# Substitutions in a minibinder against a bacterial methyltransferase

The target is a bacterial methyltransferase.

Target sequence: MKKIRPTSGKVKQALFNILYDITGESFLDLFAGTGEIGLTAVKKGASQVIFVEKDRKRAEQIKKKVSKYTQNFKVITADAIKFLKNYKKEAFDIIFADPPYDYKDYEKLIDLALEKLSENGVFILEHRSDRHFGADEERTYGDTTLSFWRKA

Starting binder sequence: NPSEETTLHIIRVDRAKIARYRKRIAKLEKNPGDKKNREKAAELKSILKEVEKRLKRSLKEYARQQQ

Predicted complex (target, then binder):
């Protein structure tokens, strides 16, 4: 068992309010979990949503859930860092990552995610509020912080 | 002023999107024989047109807020 901590409804709402209009954007959900964040991006009009989830059973559940709303998505069963290293296609306009609470590879994750952003794209990391990673902007919601990097 | 901050944020998002989509459209149009490139470019152009209209409205709103 690896317990998934879903993003709270408050944090999810705040994230998508900050993103504002994602119609037509490509969106990467790196630690997809239940798929709720990537599915919300689908519902708000993102044109290409990729879900990355290491657990095969969760990945299959995401595919079933999202296919009810669109056929234009992909679910990749992979480790997030391995996915980023191997991904050679078009950059993403928006990359979201909510790694597990005790995740150890934050700096590598951030570096790789930034490499895969499109020009003027945004990387968002959800993490504990007692951590800081040098983001361009932080928004704190109790114990949870959203950190934002924008690619020039 | 929170209302101004919100309007400025929307303007920044829309300008970034316009810049990205113009470059992406130009790249797709370098290979116009590819049907998928033409279809993608048309999709992006449609979205771009709506974002440009909204940007004009947001700029007018920002100017009004400065009065």
């Amino acid at each position: 068992m690896k317990k998934i901590r879903p993003t709270s409804g408050k944090v999810k709402q705040a994230l998508f309010n900050i993103l504002y209009d994602i119609t037509g954007e490509s969106f990467l959900d790196l630690f997809a979990g239940t798929g709720e964040i990537g599915l919300t991006a689908v519902k708000k009009g993102a044109s290409q949503v990729i879900f990355v989830e290491k657990d095969r059973k969760r990945a299959e559940q995401i595919k079933k859930k999202v296919s009810k709303y669109t056929q234009n998505f992909k679910v990749i069963t992979a480790d997030a860092i391995k996915f980023l290293k191997n991904y050679k296609k078009e950059a993403f306009d928006i990359i979201f990552a909510d790694p597990p609470y005790d995740y150890k590879d934050y700096e590598k994750l951030i570096d790789l995610a930034l490499e895969k952003l499109s020009e003027n794209g945004v990387f968002i990391l959800e993490h504990r509020s007692d951590r800081h990673f040098g983001a361009d902007e932080e928004r704190t919601y109790g114990d949870t912080t959203l950190s934002f990097w924008r690619k020039a | 002023n929170p209302s101004e901050e919100t309007t400025l944020h929307i303007i920044r998002v829309d300008r970034a999107k316009i810049a990205r989509y113009r470059k992406r459209i130009a790249k797709l149009e370098k290979n116009p024989g590819d049907k998928k490139n033409r279809e993608k470019a048309a999709e992006l152009k449609s979205i771009l047109k709506e974002v440009e209209k909204r940007l004009k409205r947001s700029l007018k709103e920002y100017a009004r807020q400065q009065q």

All structures and outcomes here are computed predictions, and none has been tested experimentally.

## Trial 1: I10M/I47L

In the starting binder, I10 on helix 1 rests against target Y20, while I47 on helix 2 only grazes target T23 and G24. With I10M/I47L, predicted binding is essentially unchanged, and the starting design remains the current lead.

Both new side chains keep the old contacts, probably because each is a hydrophobe of similar size. Elsewhere, binder Y21 loses its hydrogen bonds to the backbone of target G24 and E25, and a like-charge pairing between binder D14 and target D21 gives way to one between binder R12 and target R150.

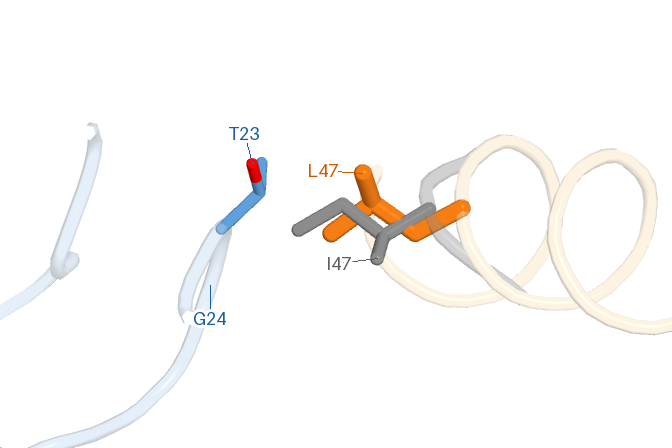
I47L beside target T23 and G24, with the old side chain in gray, the new one in orange and target residues in blue. Here and below, any dashes link polar atoms that lie close in one sampled model; a bond that most other predictions lack is treated as absent in the text.

## Trial 2: D14W/K17H

Both positions lie on helix 1. Binder D14 sits near the like charge of target D21, while K17 forms salt bridges with target D21 and E25 and hydrogen-bonds to the T23 backbone. D14W/K17H ranks far lower.

The variant has no reliable placement on the target. Histidine is shorter than lysine and mostly neutral, so it may fail to bridge the acids, but the bulky tryptophan could also be responsible.

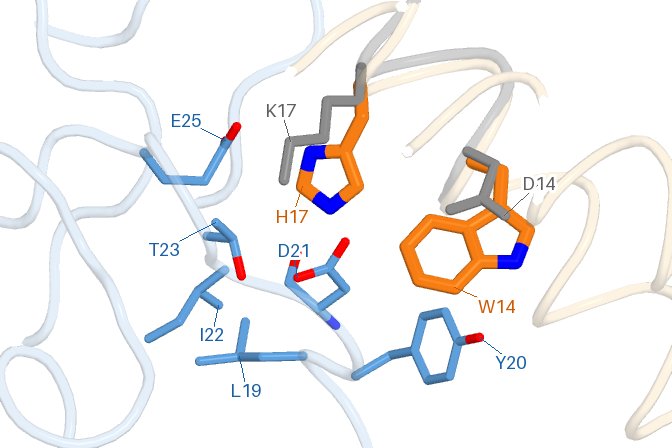
D14W/K17H overlaid on the earlier pose, near target Y20, D21, T23 and E25.

## Trial 3: R20M

Binder R20, on helix 1, forms salt bridges with target E25 and D93, lies against E119 and hydrogen-bonds to the N120 backbone. Predicted binding is greatly reduced by R20M.

No well-defined complex emerges. Methionine keeps much of arginine's length but has neither its charge nor its hydrogen-bond donors, which this acidic patch appears to need.

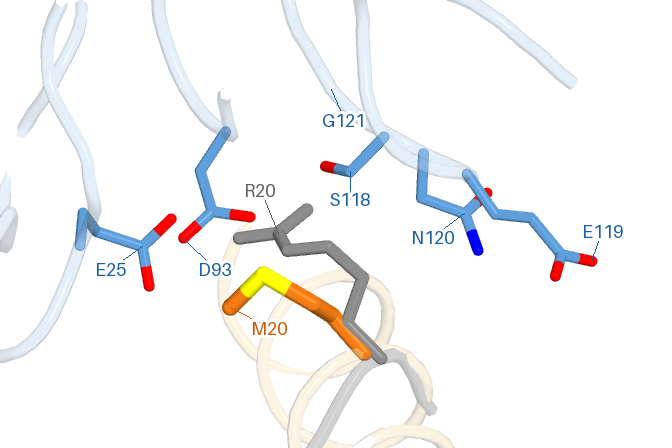
R20M overlaid on the earlier pose, among target E25, D93, E119 and N120.

## Trial 4: R54L

From helix 2, binder R54 lies against target Y20 and D21, with a hydrogen bond to the tyrosine and a salt bridge to the aspartate. R54L ranks far below the current lead.

The binder's position becomes uncertain. Leucine could cover part of an aromatic ring, but it lacks the reach and polar tip that probably help hold helix 2 on this loop.

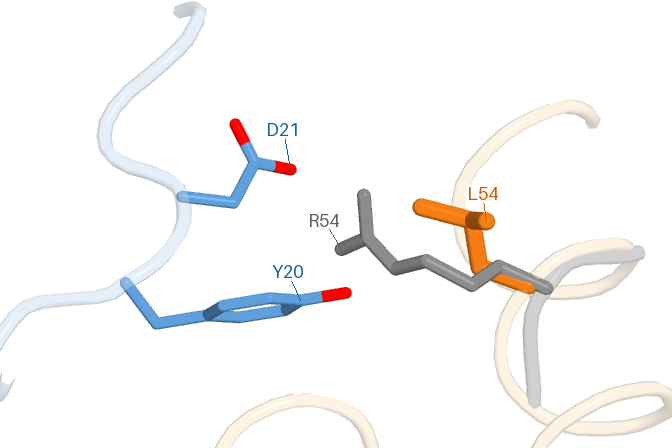
R54L overlaid on the earlier pose, beside target Y20 and D21.

## Trial 5: I10P/R24Q

On helix 1, binder I10 contacts target Y20, and R24 forms a salt bridge with target D93. Together, I10P/R24Q reduces predicted binding.

The docking is too uncertain to assign contacts. Proline tends to disrupt a helix and glutamine removes the charge facing target D93, so either could account for the drop.

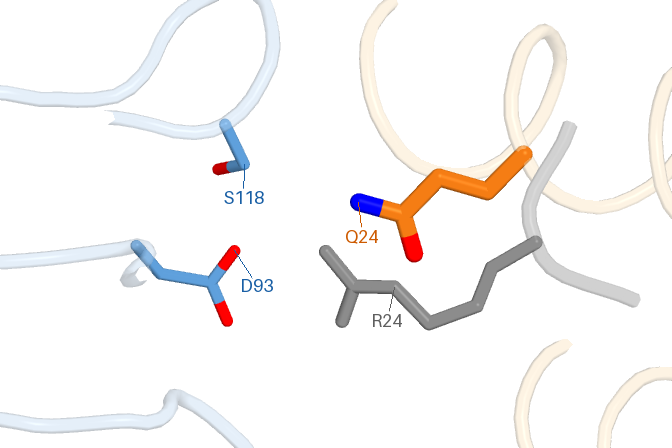
R24Q near target D93 and S118.

## Trial 6: R54F

R54F puts an aromatic ring in place of the binder arginine that engages target Y20 and D21. The variant ranks lower.

It has no dependable binding mode. Phenylalanine might stack with tyrosine, but like leucine it cannot supply arginine's polar interactions, suggesting that nonpolar contact is insufficient here.

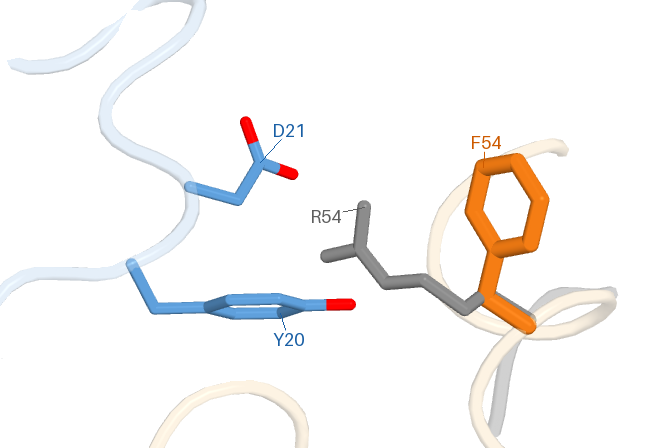
R54F beside target Y20 and D21.

## Trial 7: R20M/I47K

Binder R20 bridges target E25 and D93, and I47 brushes target T23 and G24. With R20M/I47K, predicted binding falls sharply.

The complex is again poorly defined. R20M alone causes a comparable drop, so this trial says little about lysine at binder position 47.

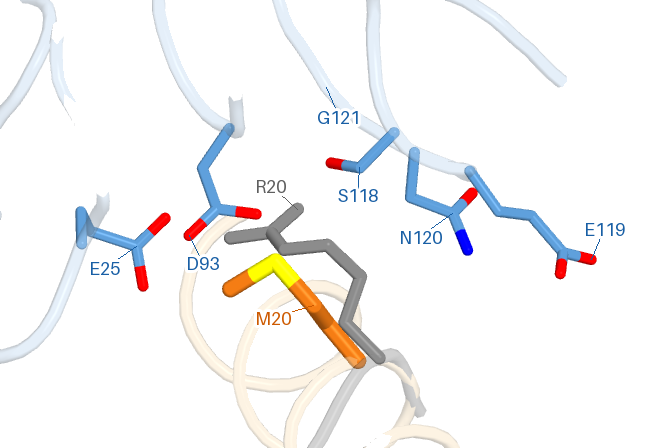
R20M overlaid on the earlier pose, near target E25, D93, E119 and N120.

## Trial 8: H9L/E43D

Binder H9, on helix 1, hydrogen-bonds to the backbone of target I18, while E43 on helix 2 makes only marginal contact with target S47. H9L/E43D ranks higher and becomes the current lead.

Binder L9 now nestles against target I18, and D43 has no persistent partner. Binder R12 gains a salt bridge with target E137, though it also approaches the like charge of R150, and binder R54 loses its hydrogen bond to target Y20. Hydrophobic contact with I18 is a plausible source of the gain, but neither substitution is tested alone.

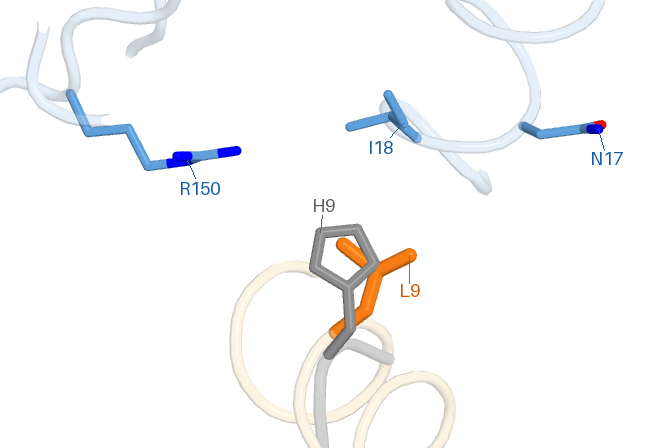
H9L near target N17, I18 and R150.

## Trial 9: A16E

The small binder residue A16, on helix 1, fits against target N120. A16E leaves predicted binding much weaker than in the current lead.

The glutamate does form a salt bridge with target R150, so the new contact does not explain the loss. A larger, charged side chain may disturb the close approach to N120 or pay a desolvation cost that the bridge cannot repay.

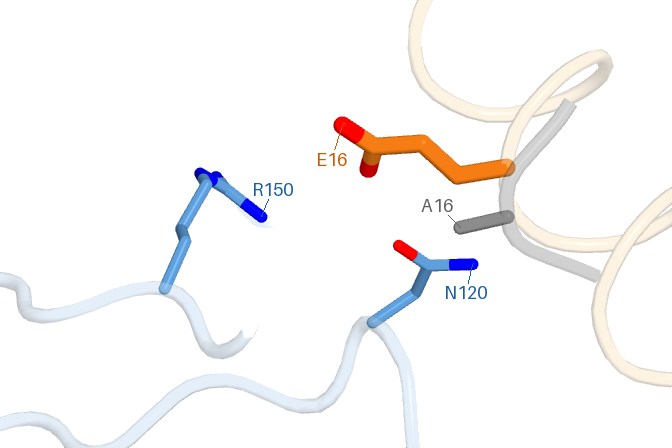
A16E near target N120 and R150.

## Trial 10: K23Y/R54K

Binder K23, on helix 1, forms a salt bridge with target E119, and R54 contacts target Y20 and pairs with D21. K23Y/R54K ranks far lower.

No trustworthy arrangement is predicted. Tyrosine removes the charge facing target E119, while lysine keeps the charge at binder position 54 but changes its shape. This trial cannot separate the two effects.

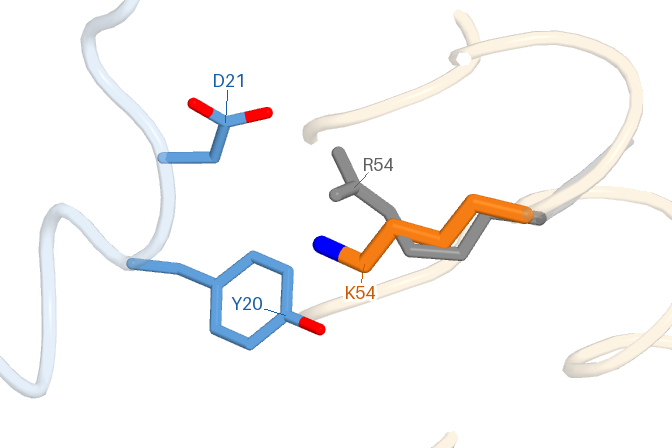
R54K overlaid on the earlier pose, beside target Y20 and D21.

## Trial 11: D43L

Binder D43, on helix 2, has no lasting contact with the target. D43L ranks about level with the current lead, and D43 is retained.

Leucine finds no steady partner either. Tolerance of both an acid and a hydrophobe suggests that this position lies outside the working interface, and indirectly points to H9L as the useful part of trial 8.

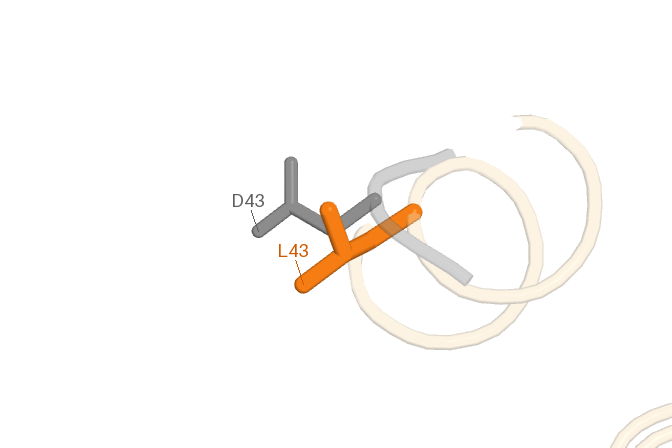
D43L, with no target residue close enough to be drawn.

## Trial 12: Y21E

Binder Y21, on helix 1, hydrogen-bonds to target E25 and to the backbone of T23 and G24. Y21E causes a large fall in predicted binding.

The variant lacks a settled orientation on the target. Glutamate loses tyrosine's ring and hydroxyl donor and would bring a negative charge close to target E25, all of which probably count against it.

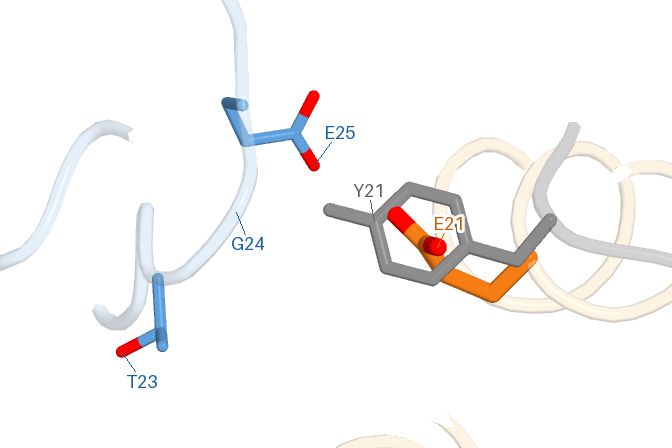
Y21E beside target T23, G24 and E25.

## Trial 13: I10L/I47K

In the current lead, binder I10 touches target Y20 and I47 rests on target T23. I10L/I47K ranks far lower.

Its placement is too doubtful to reveal new contacts. Lysine at a nonpolar contact is the more drastic substitution and the likelier cause, given that methionine and leucine are tolerated at these positions in trial 1. An effect of I10L cannot be excluded.

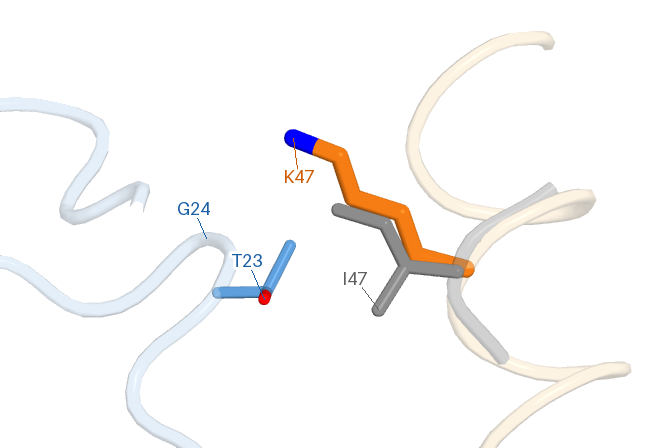
I47K overlaid on the earlier pose, near target T23 and G24.

## Trial 14: L9I

Binder L9 sits against target I18. L9I makes no appreciable difference to predicted binding, so the current lead keeps leucine.

Isoleucine preserves the I18 contact, and binder K23 gains close contact with target E119. The site seems to accept an aliphatic side chain of this size with either branching pattern.

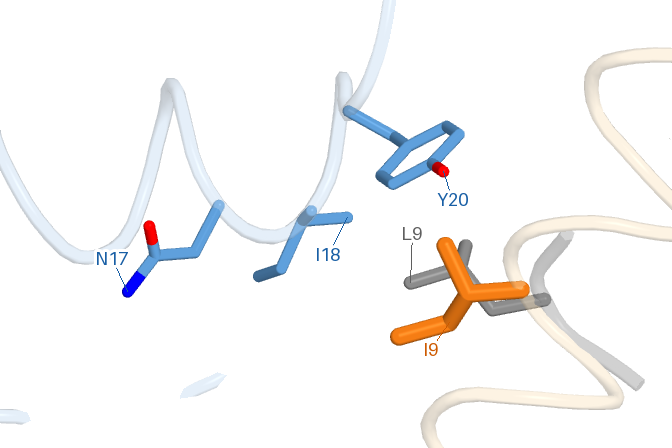
L9I near target N17, I18 and Y20.

## Trial 15: R20L/R54K

Binder R20 engages target E25, D93, E119 and N120, while R54 engages target Y20 and D21. The R20L/R54K variant falls far down the ranking.

It cannot be placed reliably. Leucine, like methionine, leaves the acidic patch without the charge of binder R20, but the accompanying R54K prevents assigning the loss to one position.

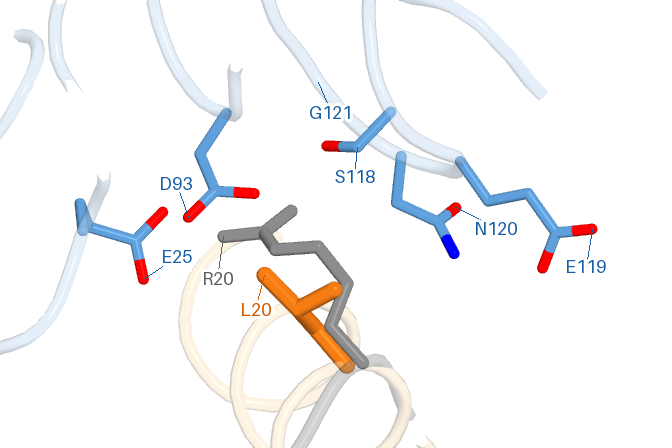
R20L overlaid on the earlier pose, among target E25, D93, E119 and N120.

## Trial 16: R24K

Binder R24, on helix 1, forms a salt bridge with target D93. R24K greatly improves predicted binding and joins H9L/E43D in the current lead.

The lysine bridges target E25 as well as D93, and binder A19 comes into contact with target N120. The compact ammonium group may fit between the acids better than arginine's broad guanidinium, letting helix 1 seat more closely.

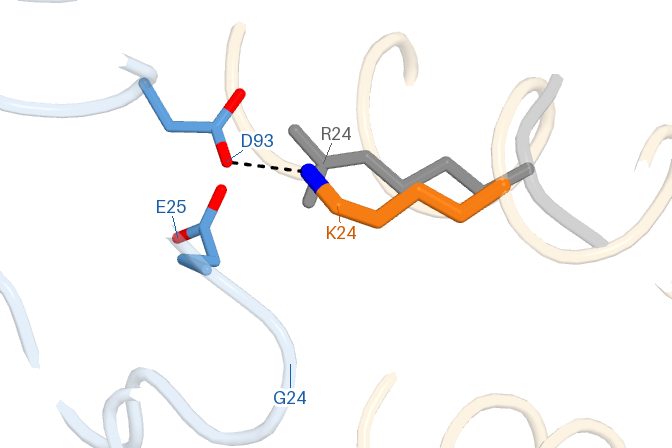
R24K near target G24, E25 and D93, with the old binder overlaid on the new pose.

## Trial 17: R54K

In the current lead, binder R54 lies against target Y20 and hydrogen-bonds to the backbone of target N17 and I18. Predicted binding is sharply reduced by R54K alone.

The binder no longer docks in a definite way, so positive charge is apparently not enough. Arginine's flat guanidinium can lie against a ring while donating hydrogen bonds in several directions, a combination that lysine, leucine and phenylalanine all lack. R54K could therefore also account for the losses in trials 10 and 15.

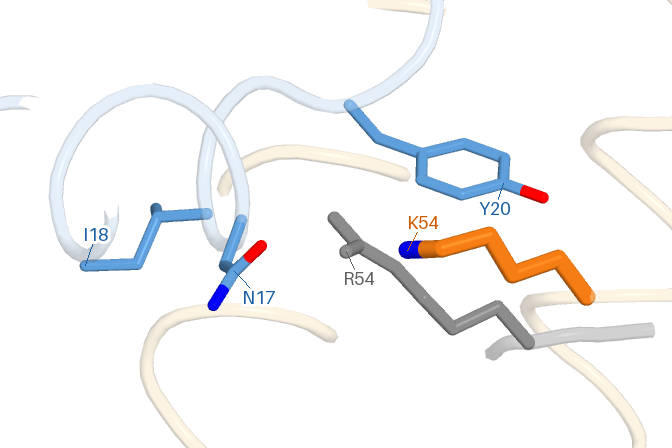
R54K near target N17, I18 and Y20.

## Trial 18: E50R

Binder E50, on helix 2, lies against target Y20. E50R ranks far below the current lead.

The arginine forms a salt bridge with target D21, and the binder shifts. Binder K17 also pairs with D21, and binder I10 and V13 move onto target Y20. Meanwhile, binder L9 loses target E137 and F148, and V13 leaves target I18. The new charge pairs probably do not make up for the packing lost along helix 1.

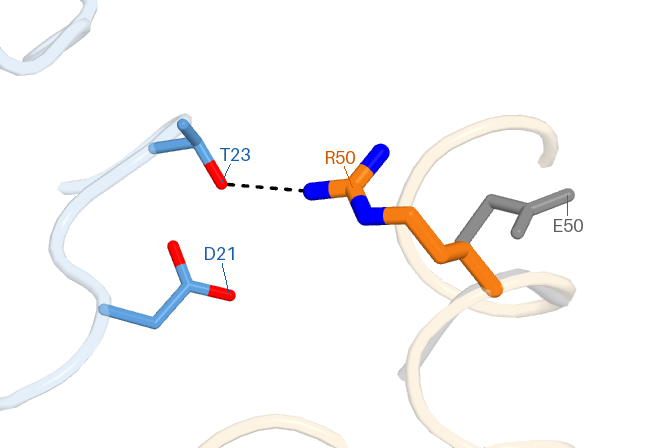
E50R near target D21 and T23, with the old binder overlaid on the new pose.

## The final design: H9L/E43D/R24K

The best design overall carries H9L/E43D/R24K. It ranks far above the starting binder, and its interface is predicted with confidence.

Final binder sequence: NPSEETTLLIIRVDRAKIARYRKKIAKLEKNPGDKKNREKAADLKSILKEVEKRLKRSLKEYARQQQ

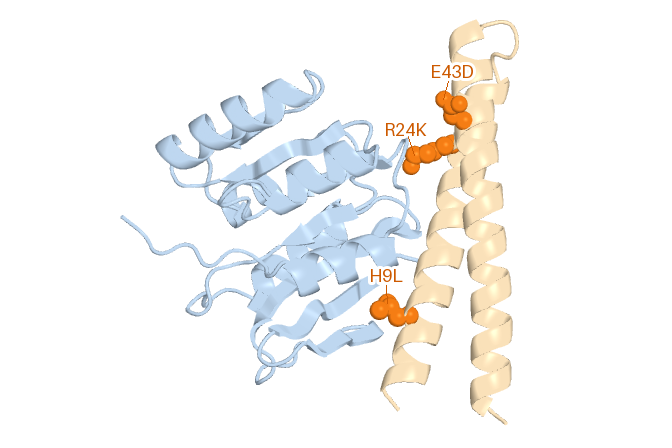
The whole final complex, with the target in pale blue, the binder in pale orange and side chains that differ from the start as orange spheres.

## What this target wants from a binder

The predictions favor a helix that presents positive charge to the acidic patch at target E25 and D93. Binder position 20 does best with arginine, which pairs with E25 and hydrogen-bonds to the N120 backbone, while position 24 prefers lysine, which reaches both acids. Binder Y21 adds ring contact with target E25 and a hydrogen bond to the T23 backbone. Binder K17 and K23 pair with target E25 and E119 respectively, though neither is tested alone.

Earlier on helix 1, the predictions favor an aliphatic residue at position 9, where leucine contacts target I18, E137, R139 and F148. Binder V13 also covers I18, and the small A16 and A19 sit against target N120.

On helix 2, the favored residue at position 54 is arginine, lying on target Y20 and bonding to the backbone of N17 and I18. Binder E50 and V51 also contact Y20, and nonpolar L44 and I47 meet target T23. Position 43 appears permissive.

The predictions argue against removing the charge at binder position 20, replacing R54 even with lysine, or placing glutamate at 16 or 21. Proline at 10 and lysine at 47 are suspect, but appear only alongside other substitutions. An added salt bridge is not enough in itself: A16E and E50R each make one, and both greatly reduce predicted binding.